# Recognising an ABM domain-containing protein with a minibinder

A leucine at the end of a helix marks this site on a bacterial ABM domain-containing protein. It offers a nonpolar foothold among polar neighbours, with a glutamate just before it in the chain and a histidine in the loop that follows. Its partner here is a helical minibinder of 84 residues.

Target sequence: MRIIRVSYTVQQDYVDTNKRNIEKVMNDLRELNHPGMKYASFLEPDGKTFMHFAMYPDEQTLQILNNLPSFITFRKALKESMPEVPPKSVDLSLVASAYELWPGLKID

Starting binder sequence: MTRRERRLRLLRAIARNMAKNLAKSREFRAHVKASGGDPAAGFESYLAANLSEERQRSFVRPFGPAYETLLANLQAYRAEILSQ

A model of the two together, with the target as the first chain:
């Protein structure tokens, strides 16, 4: 299991572009419809700090995302935009879940 | 184009990128050299060494026909993999 939180702050004039790039990634993820992938993007109240939250049942599911062309494009464009606060990734450990995270999927 | 065809095209693009990144991986290159120098067979033995059978199926199965694209692209990188 991999659980990843990524936070970054973009320049104000990049906010709309970043949202569009995220939507392209989300469209591709919906098309893949991978049973184990959980991925969401959130915006903080300042309107320019993004938080992405992801859960993967295994490393291989994470590698599917890392090799997705729209995700590679998104990350390259974000880096080139010179964000006010660069992306910082944090690996999380599951403390508990009220519900089964992957119903019907066997997780090691 | 149908949803199935779009999904397959996307999986093939993922497979090409994965092969490119594996060809750059020091760990994978070392494994291929140690296992006879065939990148496609080396990849399958790499999975077998690092994943349970269930996890191997869970990795390979979503690719469907795109799995052959992954193996073919790894073979195309053979010279690079073996030169390092």
């Amino acid at each position: 299991m991999r659980i990843i939180r990524v936070s970054y702050t973009v320049q104000q004039d990049y906010v709309d572009t970043n949202k569009r790039n995220i939507e392209k990634v989300m469209n591709d993820l919906r098309e893949l419809n991978h049973p184990g992938m959980k991925y969401a993007s959130f915006l903080e109240p300042d309107g320019k700090t993004f938080m992405h939250f992801a859960m993967y049942p295994d490393e291989q599911t994470l590698q599917i995302l890392n090799n997705l062309p729209s995700f590679i494009t998104f990350r390259k464009a974000l880096k080139e935009s010179m964000p006010e606060v660069p992306p910082k990734s944090v690996d999380l450990s599951l403390v508990a879940s009220a519900y089964e995270l992957w119903p019907g999927l066997k997780i090691d | 184009m149908t949803r199935r065809e779009r999904r397959l095209r996307l999986l093939r693009a993922i497979a090409r990128n994965m092969a490119k990144n594996l060809a750059k991986s020091r760990e994978f290159r070392a494994h291929v050299k140690a296992s006879g120098g065939d990148p496609a067979a080396g990849f399958e033995s790499y999975l077998a060494a690092n994943l349970s059978e269930e996890r191997q199926r869970s990795f390979v199965r979503p690719f469907g026909p795109a799995y052959e694209t992954l193996l073919a692209n790894l073979q195309a990188y053979r010279a690079e993999i073996l030169s390092q």

All structures and binding effects described here are computed, not measured.

The leucine is target L32. At the start, binder helix 1 surrounds it with L10, L11 and I14, while R7 hydrogen-bonds to its backbone. Binder R3 and R6 meet target E31, and binder N17, M18 and N21 meet target N67. Further along the binder, L51 and F59 lie against target Q60, R55 pairs with target D108, and P62 touches target H34. Each design is made from, and compared with, the best one so far, called the incumbent.

## L51R+R55E

With L51R+R55E, predicted binding comes out stronger than for the starting design. Binder position 51, in the loop before helix 4, gives up its contact with target Q60, and position 55 loses its salt bridge to target D108. Neither new side chain finds a lasting partner. The binder shifts, bringing its R7 against target L32 and its L10 against target E31, while its F59 gains a backbone hydrogen bond with target Q60. The benefit may come from this reseating, since the local contacts do not explain it. Both edits are carried forward.

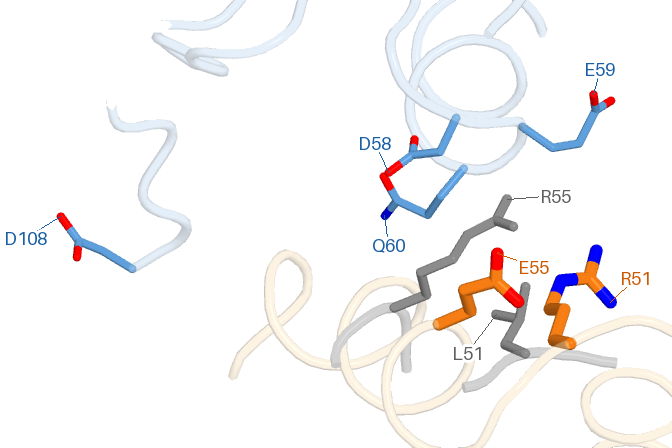
L51R+R55E near target D58, E59, Q60 and D108, with old side chains gray, new ones orange and target residues blue. Throughout, dashed lines are the polar contacts of just the one model drawn; the text counts only contacts that most of the models share.

## S58E+F63M+Y77R

From what the model says, S58E+F63M+Y77R likely diminishes binding greatly. Binder S58 and F63, in helix 4, only graze target Q60 in the incumbent, and Y77, in helix 5, has no regular target partner, yet the variant cannot be placed reliably. Removing two aromatic rings may disturb the binder's own packing, but the contacts do not identify a cause. The incumbent stays.

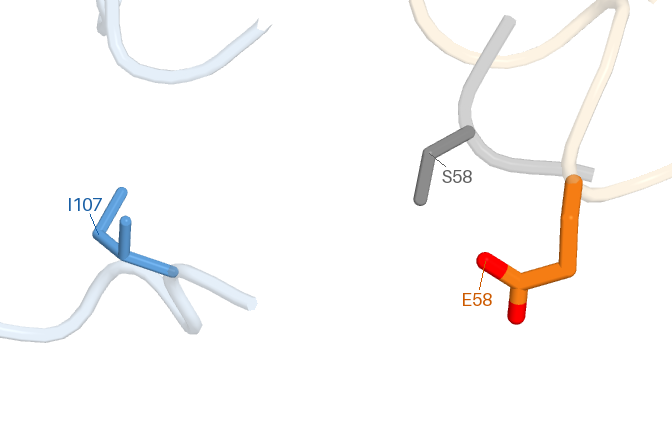
S58E on the binder, with target I107.

## P62F

Per the model, P62F probably boosts affinity for the target. The proline in binder helix 4 only brushes target H34 and Q60, whereas phenylalanine settles against target H34 and I64. Binder R3 also gains a salt bridge to target E31, although the backbone hydrogen bond between binder F59 and target Q60 goes. The ring plausibly fills space between histidine and isoleucine that proline cannot reach, and removing proline may also ease the helix. This design becomes the incumbent.

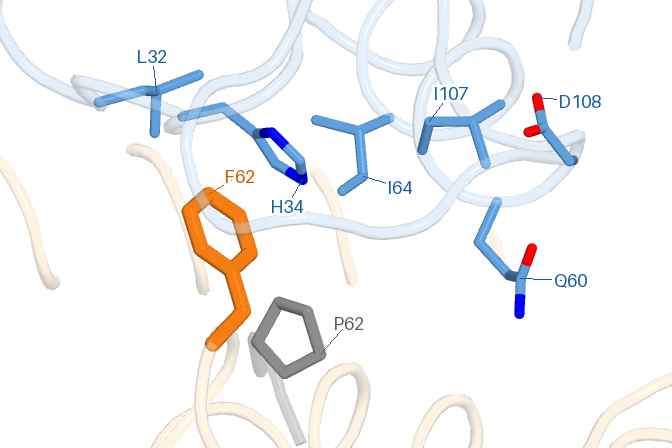
P62F among target L32, H34, Q60, I64, I107 and D108.

## R7N+E55M+F62W

Assuming the binder acquires R7N+E55M+F62W, the complex is expected to be far less stable. Binder N7 hydrogen-bonds to the backbone of target E31 and L32 but lacks arginine's packing against them, and binder M55 finds no partner. In a shifted pose, binder W62 leaves target H34 and I64 for P35 and L105, and binder N21 loses its hydrogen bond to target N67. The indole may be too large for phenylalanine's seat, though its effect cannot be separated from the others. The edits are dropped.

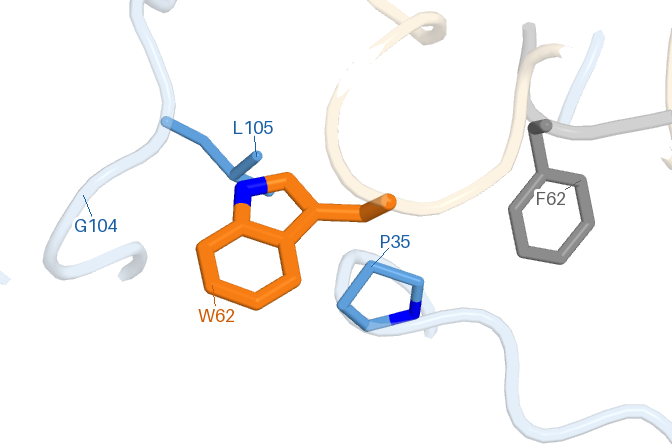
F62W with target P35, G104 and L105, the old binder laid onto the new pose.

## N50Q+R51L

With N50Q+R51L, computed binding comes out stronger than for the incumbent. In binder helix 3, N50 has no lasting contact, but glutamine, one methylene longer, hydrogen-bonds to target Q60. The restored binder L51 lies against target D58 as well as Q60, and binder F62 now also reaches target L32. A polar partner for the target glutamine's amide and a nonpolar neighbour for its stem make a plausible combination, but neither edit is tested alone. Both are kept.

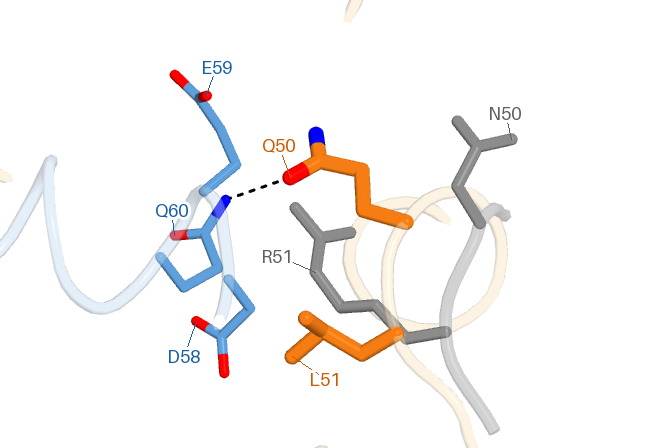
N50Q+R51L beside target D58, E59 and Q60.

## M18Q+F62Q

From what the model says, M18Q+F62Q likely weakens binding by a wide margin. Binder position 18, in helix 1, trades packing against target N67 for a hydrogen bond to target Q60. Binder Q62 keeps target H34 but loses L32 and I64. Both edits replace nonpolar side chains with amides, which are costly to take out of water, and the new hydrogen bond apparently does not compensate. The incumbent is unchanged.

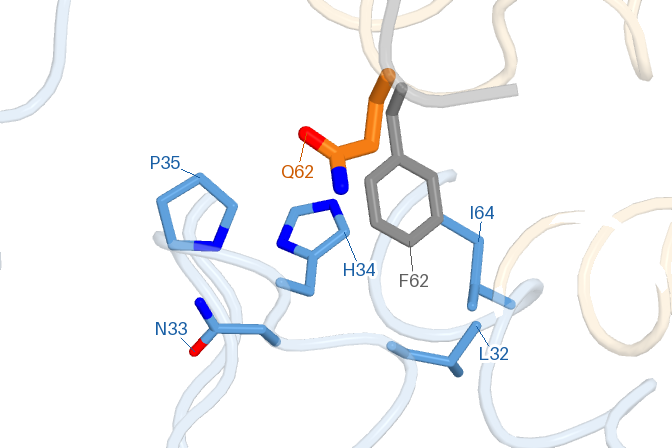
F62Q with target L32, N33, H34, P35 and I64.

## R7D+F63L

Per the model, R7D+F63L probably lowers affinity sharply. No dependable arrangement of the complex emerges. In the incumbent, binder R7 lies along target E31 and L32 and bonds to the L32 backbone, while binder F63 touches target I64. Aspartate would put a short, negative side chain beside the target's glutamate, and leucine would shorten the reach toward its isoleucine. Either could contribute, and neither is kept.

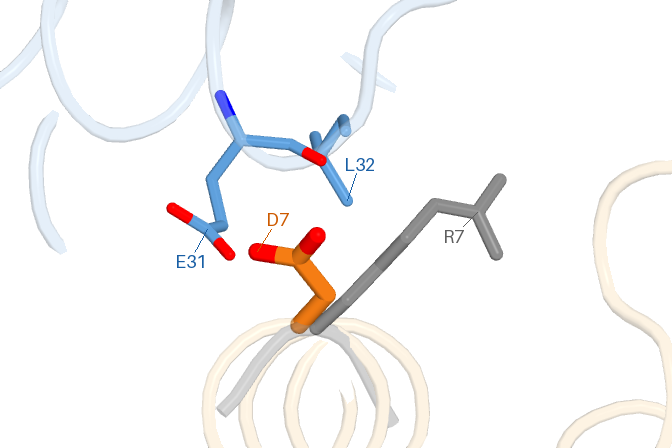
R7D near target E31 and L32, the variant laid onto the earlier design's pose.

## L10F+L51R+F62H

Assuming the binder acquires L10F+L51R+F62H, the complex is predicted to be much less stable. Its geometry is too uncertain to read new contacts. The edits disturb binder L10 against target D28, E31 and L32, binder L51 against target D58 and Q60, and binder F62 against target L32, H34 and I64. Crowding at position 10 and added polarity at 62 are reasonable suspects, while R51 has already appeared in an improved design. The incumbent stands.

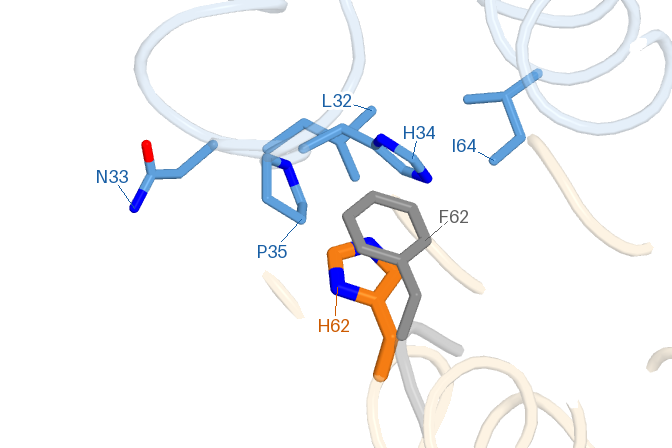
F62H with target L32, N33, H34, P35 and I64.

## F62L

With F62L, modelled binding comes out weaker than for the incumbent. Leucine at binder position 62 still touches target H34 but no longer reaches L32 or I64. Because the edit comes alone, it suggests that nonpolar character is not enough here: the length and flat face of phenylalanine seem necessary to span the gap from the target's loop to its helices. F62 is retained.

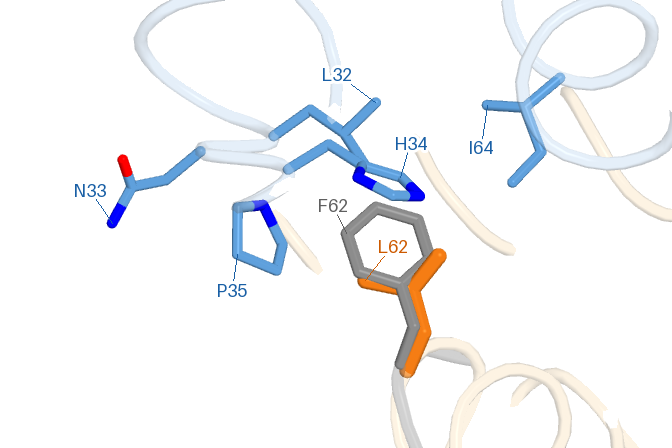
F62L with target L32, N33, H34, P35 and I64.

## N17K+M18K

From what the model says, N17K+M18K likely diminishes binding severely. Binder K17 rests against target N67 and I72 but lacks asparagine's hydrogen bond to the N67 backbone. Binder K18 leaves target N67 and bonds to target Q60, as glutamine does at this position. Helix 1 thus appears to exchange a close fit around the target's asparagine for flexible, adjacent positive charges. Neither edit is carried forward.

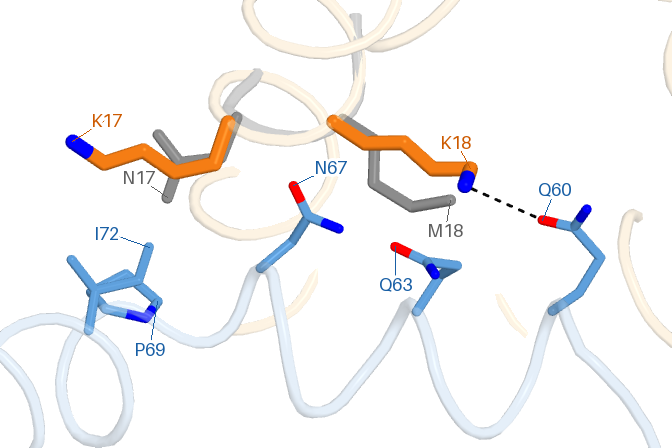
N17K+M18K with target Q60, Q63, N67, P69 and I72.

## R6F+N17H

Per the model, R6F+N17H probably lowers affinity a great deal. The variant has no trustworthy placement, so only the old contacts offer clues. Phenylalanine cannot reproduce the salt bridge from binder R6 to target E31, and a histidine ring may not fit where binder N17 bonds to the backbone of target N67. The share of each edit is unresolved, and the incumbent stays.

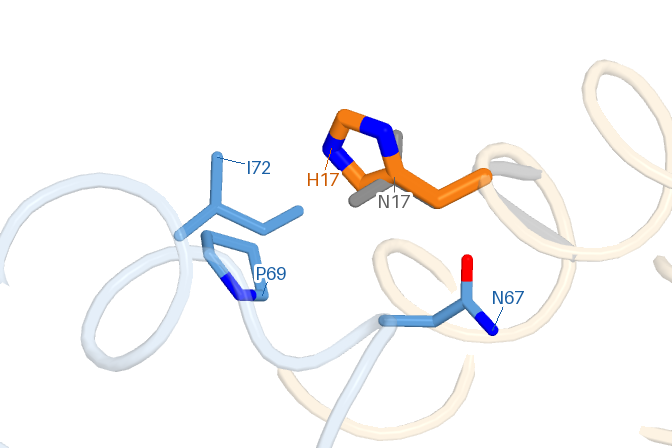
N17H near target N67, P69 and I72, the variant laid onto the earlier design's pose.

## Q50L+L51K

Assuming the binder acquires Q50L+L51K, the complex is expected to be less stable. Leucine cannot make the hydrogen bond from binder Q50 to target Q60, and lysine does not keep the packing of binder L51 against target D58 and Q60. Binder L47 loses touch with Q60 too, and binder R26 comes near the like charge of target R2. The loosened hold around target Q60 is the likeliest explanation. Both edits are discarded.

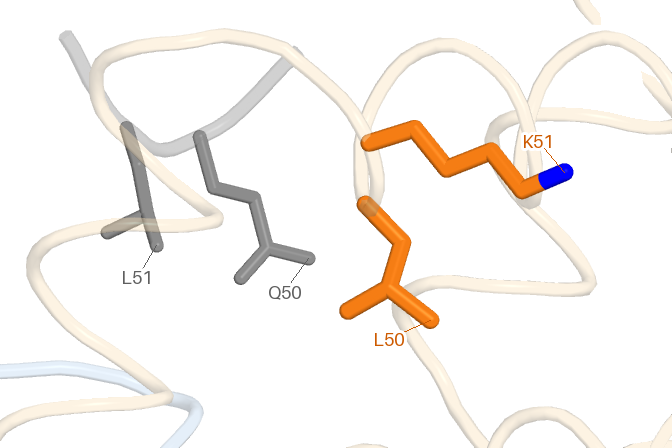
Q50L+L51K, the old binder laid onto the new pose, with no target residue near enough to draw.

## R6N+E55A

With R6N+E55A, predicted binding comes out about equal to the incumbent's. Binder N6 only skims target E31, where arginine forms a salt bridge. Binder A55 removes a negative charge from beside target D58. A lost attraction and a relieved repulsion may cancel, or both may matter little, as is common for charges exposed to water. The incumbent is kept.

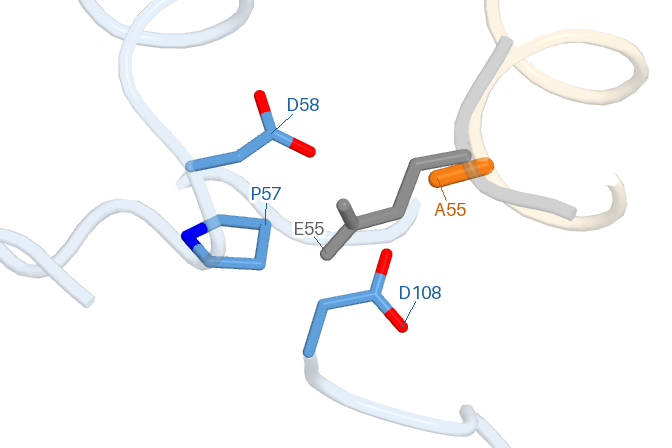
E55A with target P57, D58 and D108.

## R3H+E55G

From what the model says, R3H+E55G likely has no appreciable effect on binding. Binder H3 lies against target E31 and hydrogen-bonds to it, where the incumbent's R3 makes only glancing contact. Binder G55 removes the like charge near target D58 but offers nothing in its place. Glycine's poor helix propensity may offset these apparent gains; the contacts alone do not explain the tie. Neither edit is adopted.

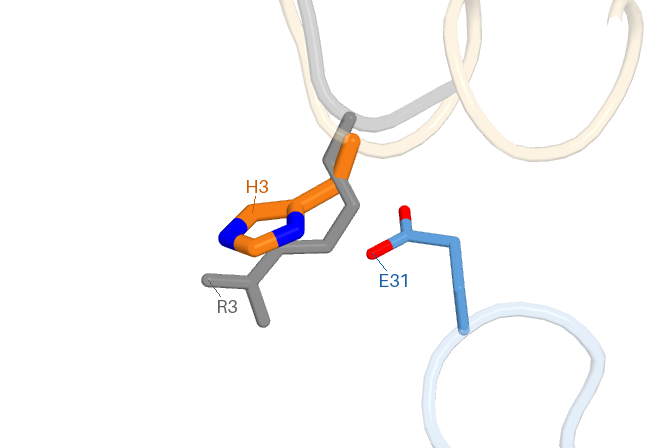
R3H beside target E31.

## T2S

Per the model, T2S probably does not alter affinity for the target. Binder position 2 precedes helix 1, and neither threonine nor serine holds a target contact there. Losing a methyl group outside the interface would be expected to change little. The incumbent keeps T2.

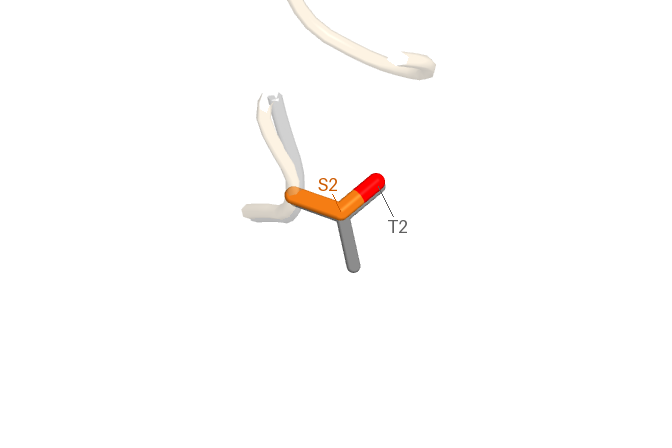
T2S, with no target residue near enough to draw.

## E44K+E55R+S58E

Assuming the binder acquires E44K+E55R+S58E, the complex is predicted to be more stable. At binder position 55, a like charge near target D58 becomes a salt bridge. The arginine also lies against target P57 and D108 and hydrogen-bonds to the backbone of target K106. Binder K44, in helix 3, has no lasting target contact, and binder E58 only grazes target L105. Elsewhere, binder M18 gains target Q63 and I64.

The contacts point to R55, but no design isolates it, and its earlier replacement also accompanies an improvement. Its value probably depends on the pose and its neighbours. All three edits pass into the incumbent.

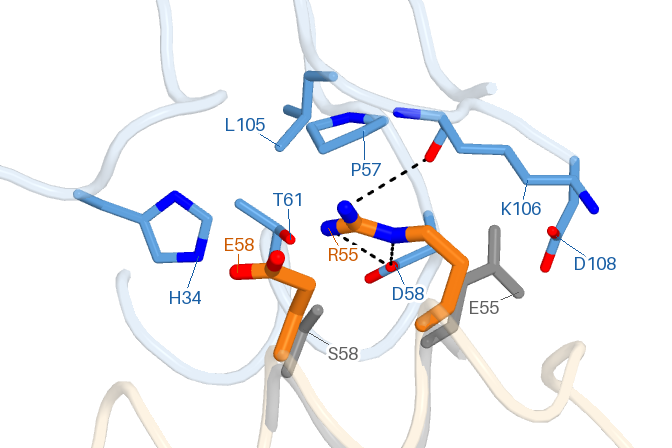
E55R+S58E with target H34, P57, D58, T61, L105, K106 and D108.

## M1E+S25D

With M1E+S25D, computed binding comes out about level with the incumbent's. Both binder positions lie outside the helices, and neither engages the target before or after. Added negative charge seems tolerated at these places, but the edits are not carried forward.

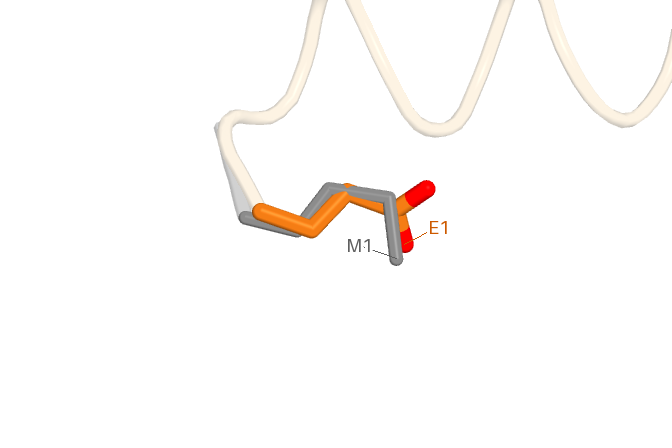
M1E, with no target residue near enough to draw.

## L11Y+L51F+R55S

From what the model says, L11Y+L51F+R55S likely diminishes binding greatly. Binder Y11 still meets target L32, but nearby binder R7 loses its hydrogen bond to that residue's backbone. Binder F51 keeps target Q60 and loses D58. Binder S55 hydrogen-bonds to target D108 but gives up arginine's links to target P57, D58 and K106. The larger rings may disturb close fits while serine lacks reach, and the loss cannot be assigned to one edit. The incumbent remains.

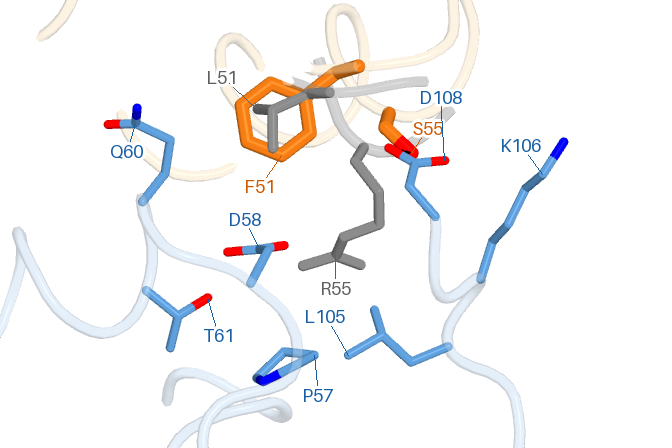
L51F+R55S with target P57, D58, Q60, T61, L105, K106 and D108.

## R7P+F59R

Per the model, R7P+F59R probably lowers affinity steeply. Binder P7 keeps only faint contact with target E31 and L32, and binder R3 and L10 lose their packing against E31, consistent with proline distorting helix 1. Binder R59 leaves target Q60, forms a salt bridge with target D58, touches L105 and bonds to the K106 backbone. These new interactions evidently do not make up for what is lost. The edits are rejected.

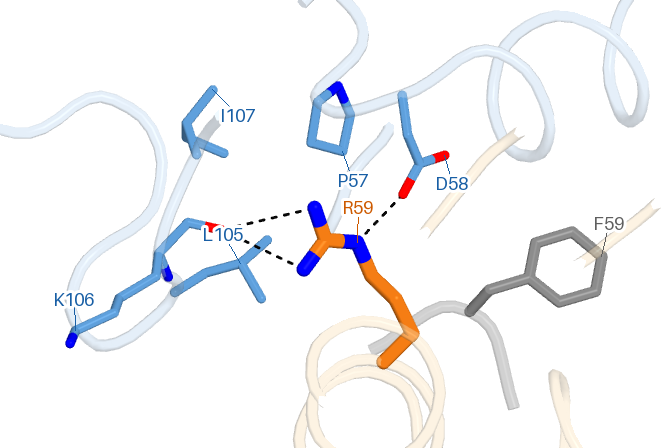
F59R with target P57, D58, L105, K106 and I107, the old binder laid onto the new pose.

## The resulting binder

The best design overall is the incumbent established by E44K+E55R+S58E, and it is predicted to bind far more strongly than the starting binder. Its net difference is E44K+N50Q+S58E+P62F, since positions 51 and 55 return to their original residues.

Final binder sequence: MTRRERRLRLLRAIARNMAKNLAKSREFRAHVKASGGDPAAGFKSYLAAQLSEERQREFVRFFGPAYETLLANLQAYRAEILSQ

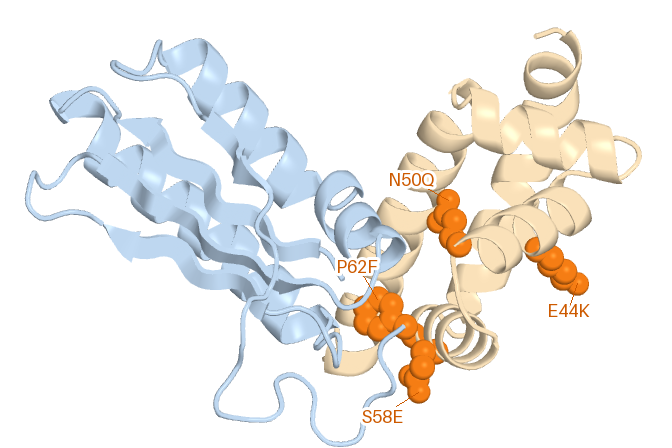
The whole final complex, with the target pale blue, the binder pale orange and side chains that differ from the start as orange spheres.

## What the target asks of a binder

The predictions favor a nonpolar centre over target L32 and I64, supplied by binder L10, L11, I14, M18, F62 and F63. The evidence is clearest at position 62, where phenylalanine spans target L32, H34 and I64 and outperforms both proline and leucine in single edits.

Around that centre, they favor polar side chains of suitable reach: binder R7 for the backbone of target L32, binder N17 and N21 for target N67, and binder Q50, beside L51, for target Q60. In the final pose, arginine at binder position 55 suits target D58 and the loop bearing K106 and D108. These preferences rest on modelled contacts and combined edits, so they are less certain. Binder positions 1, 2, 3 and 25 tolerate the substitutions tried.

The predictions argue against replacing binder R7 or N17, placing polar residues at 18 or 62, and adding bulk at 10, 11, 51 or 62, again on the evidence of grouped edits. They also discourage accepting a new hydrogen bond or salt bridge at the cost of packing against target L32 and I64.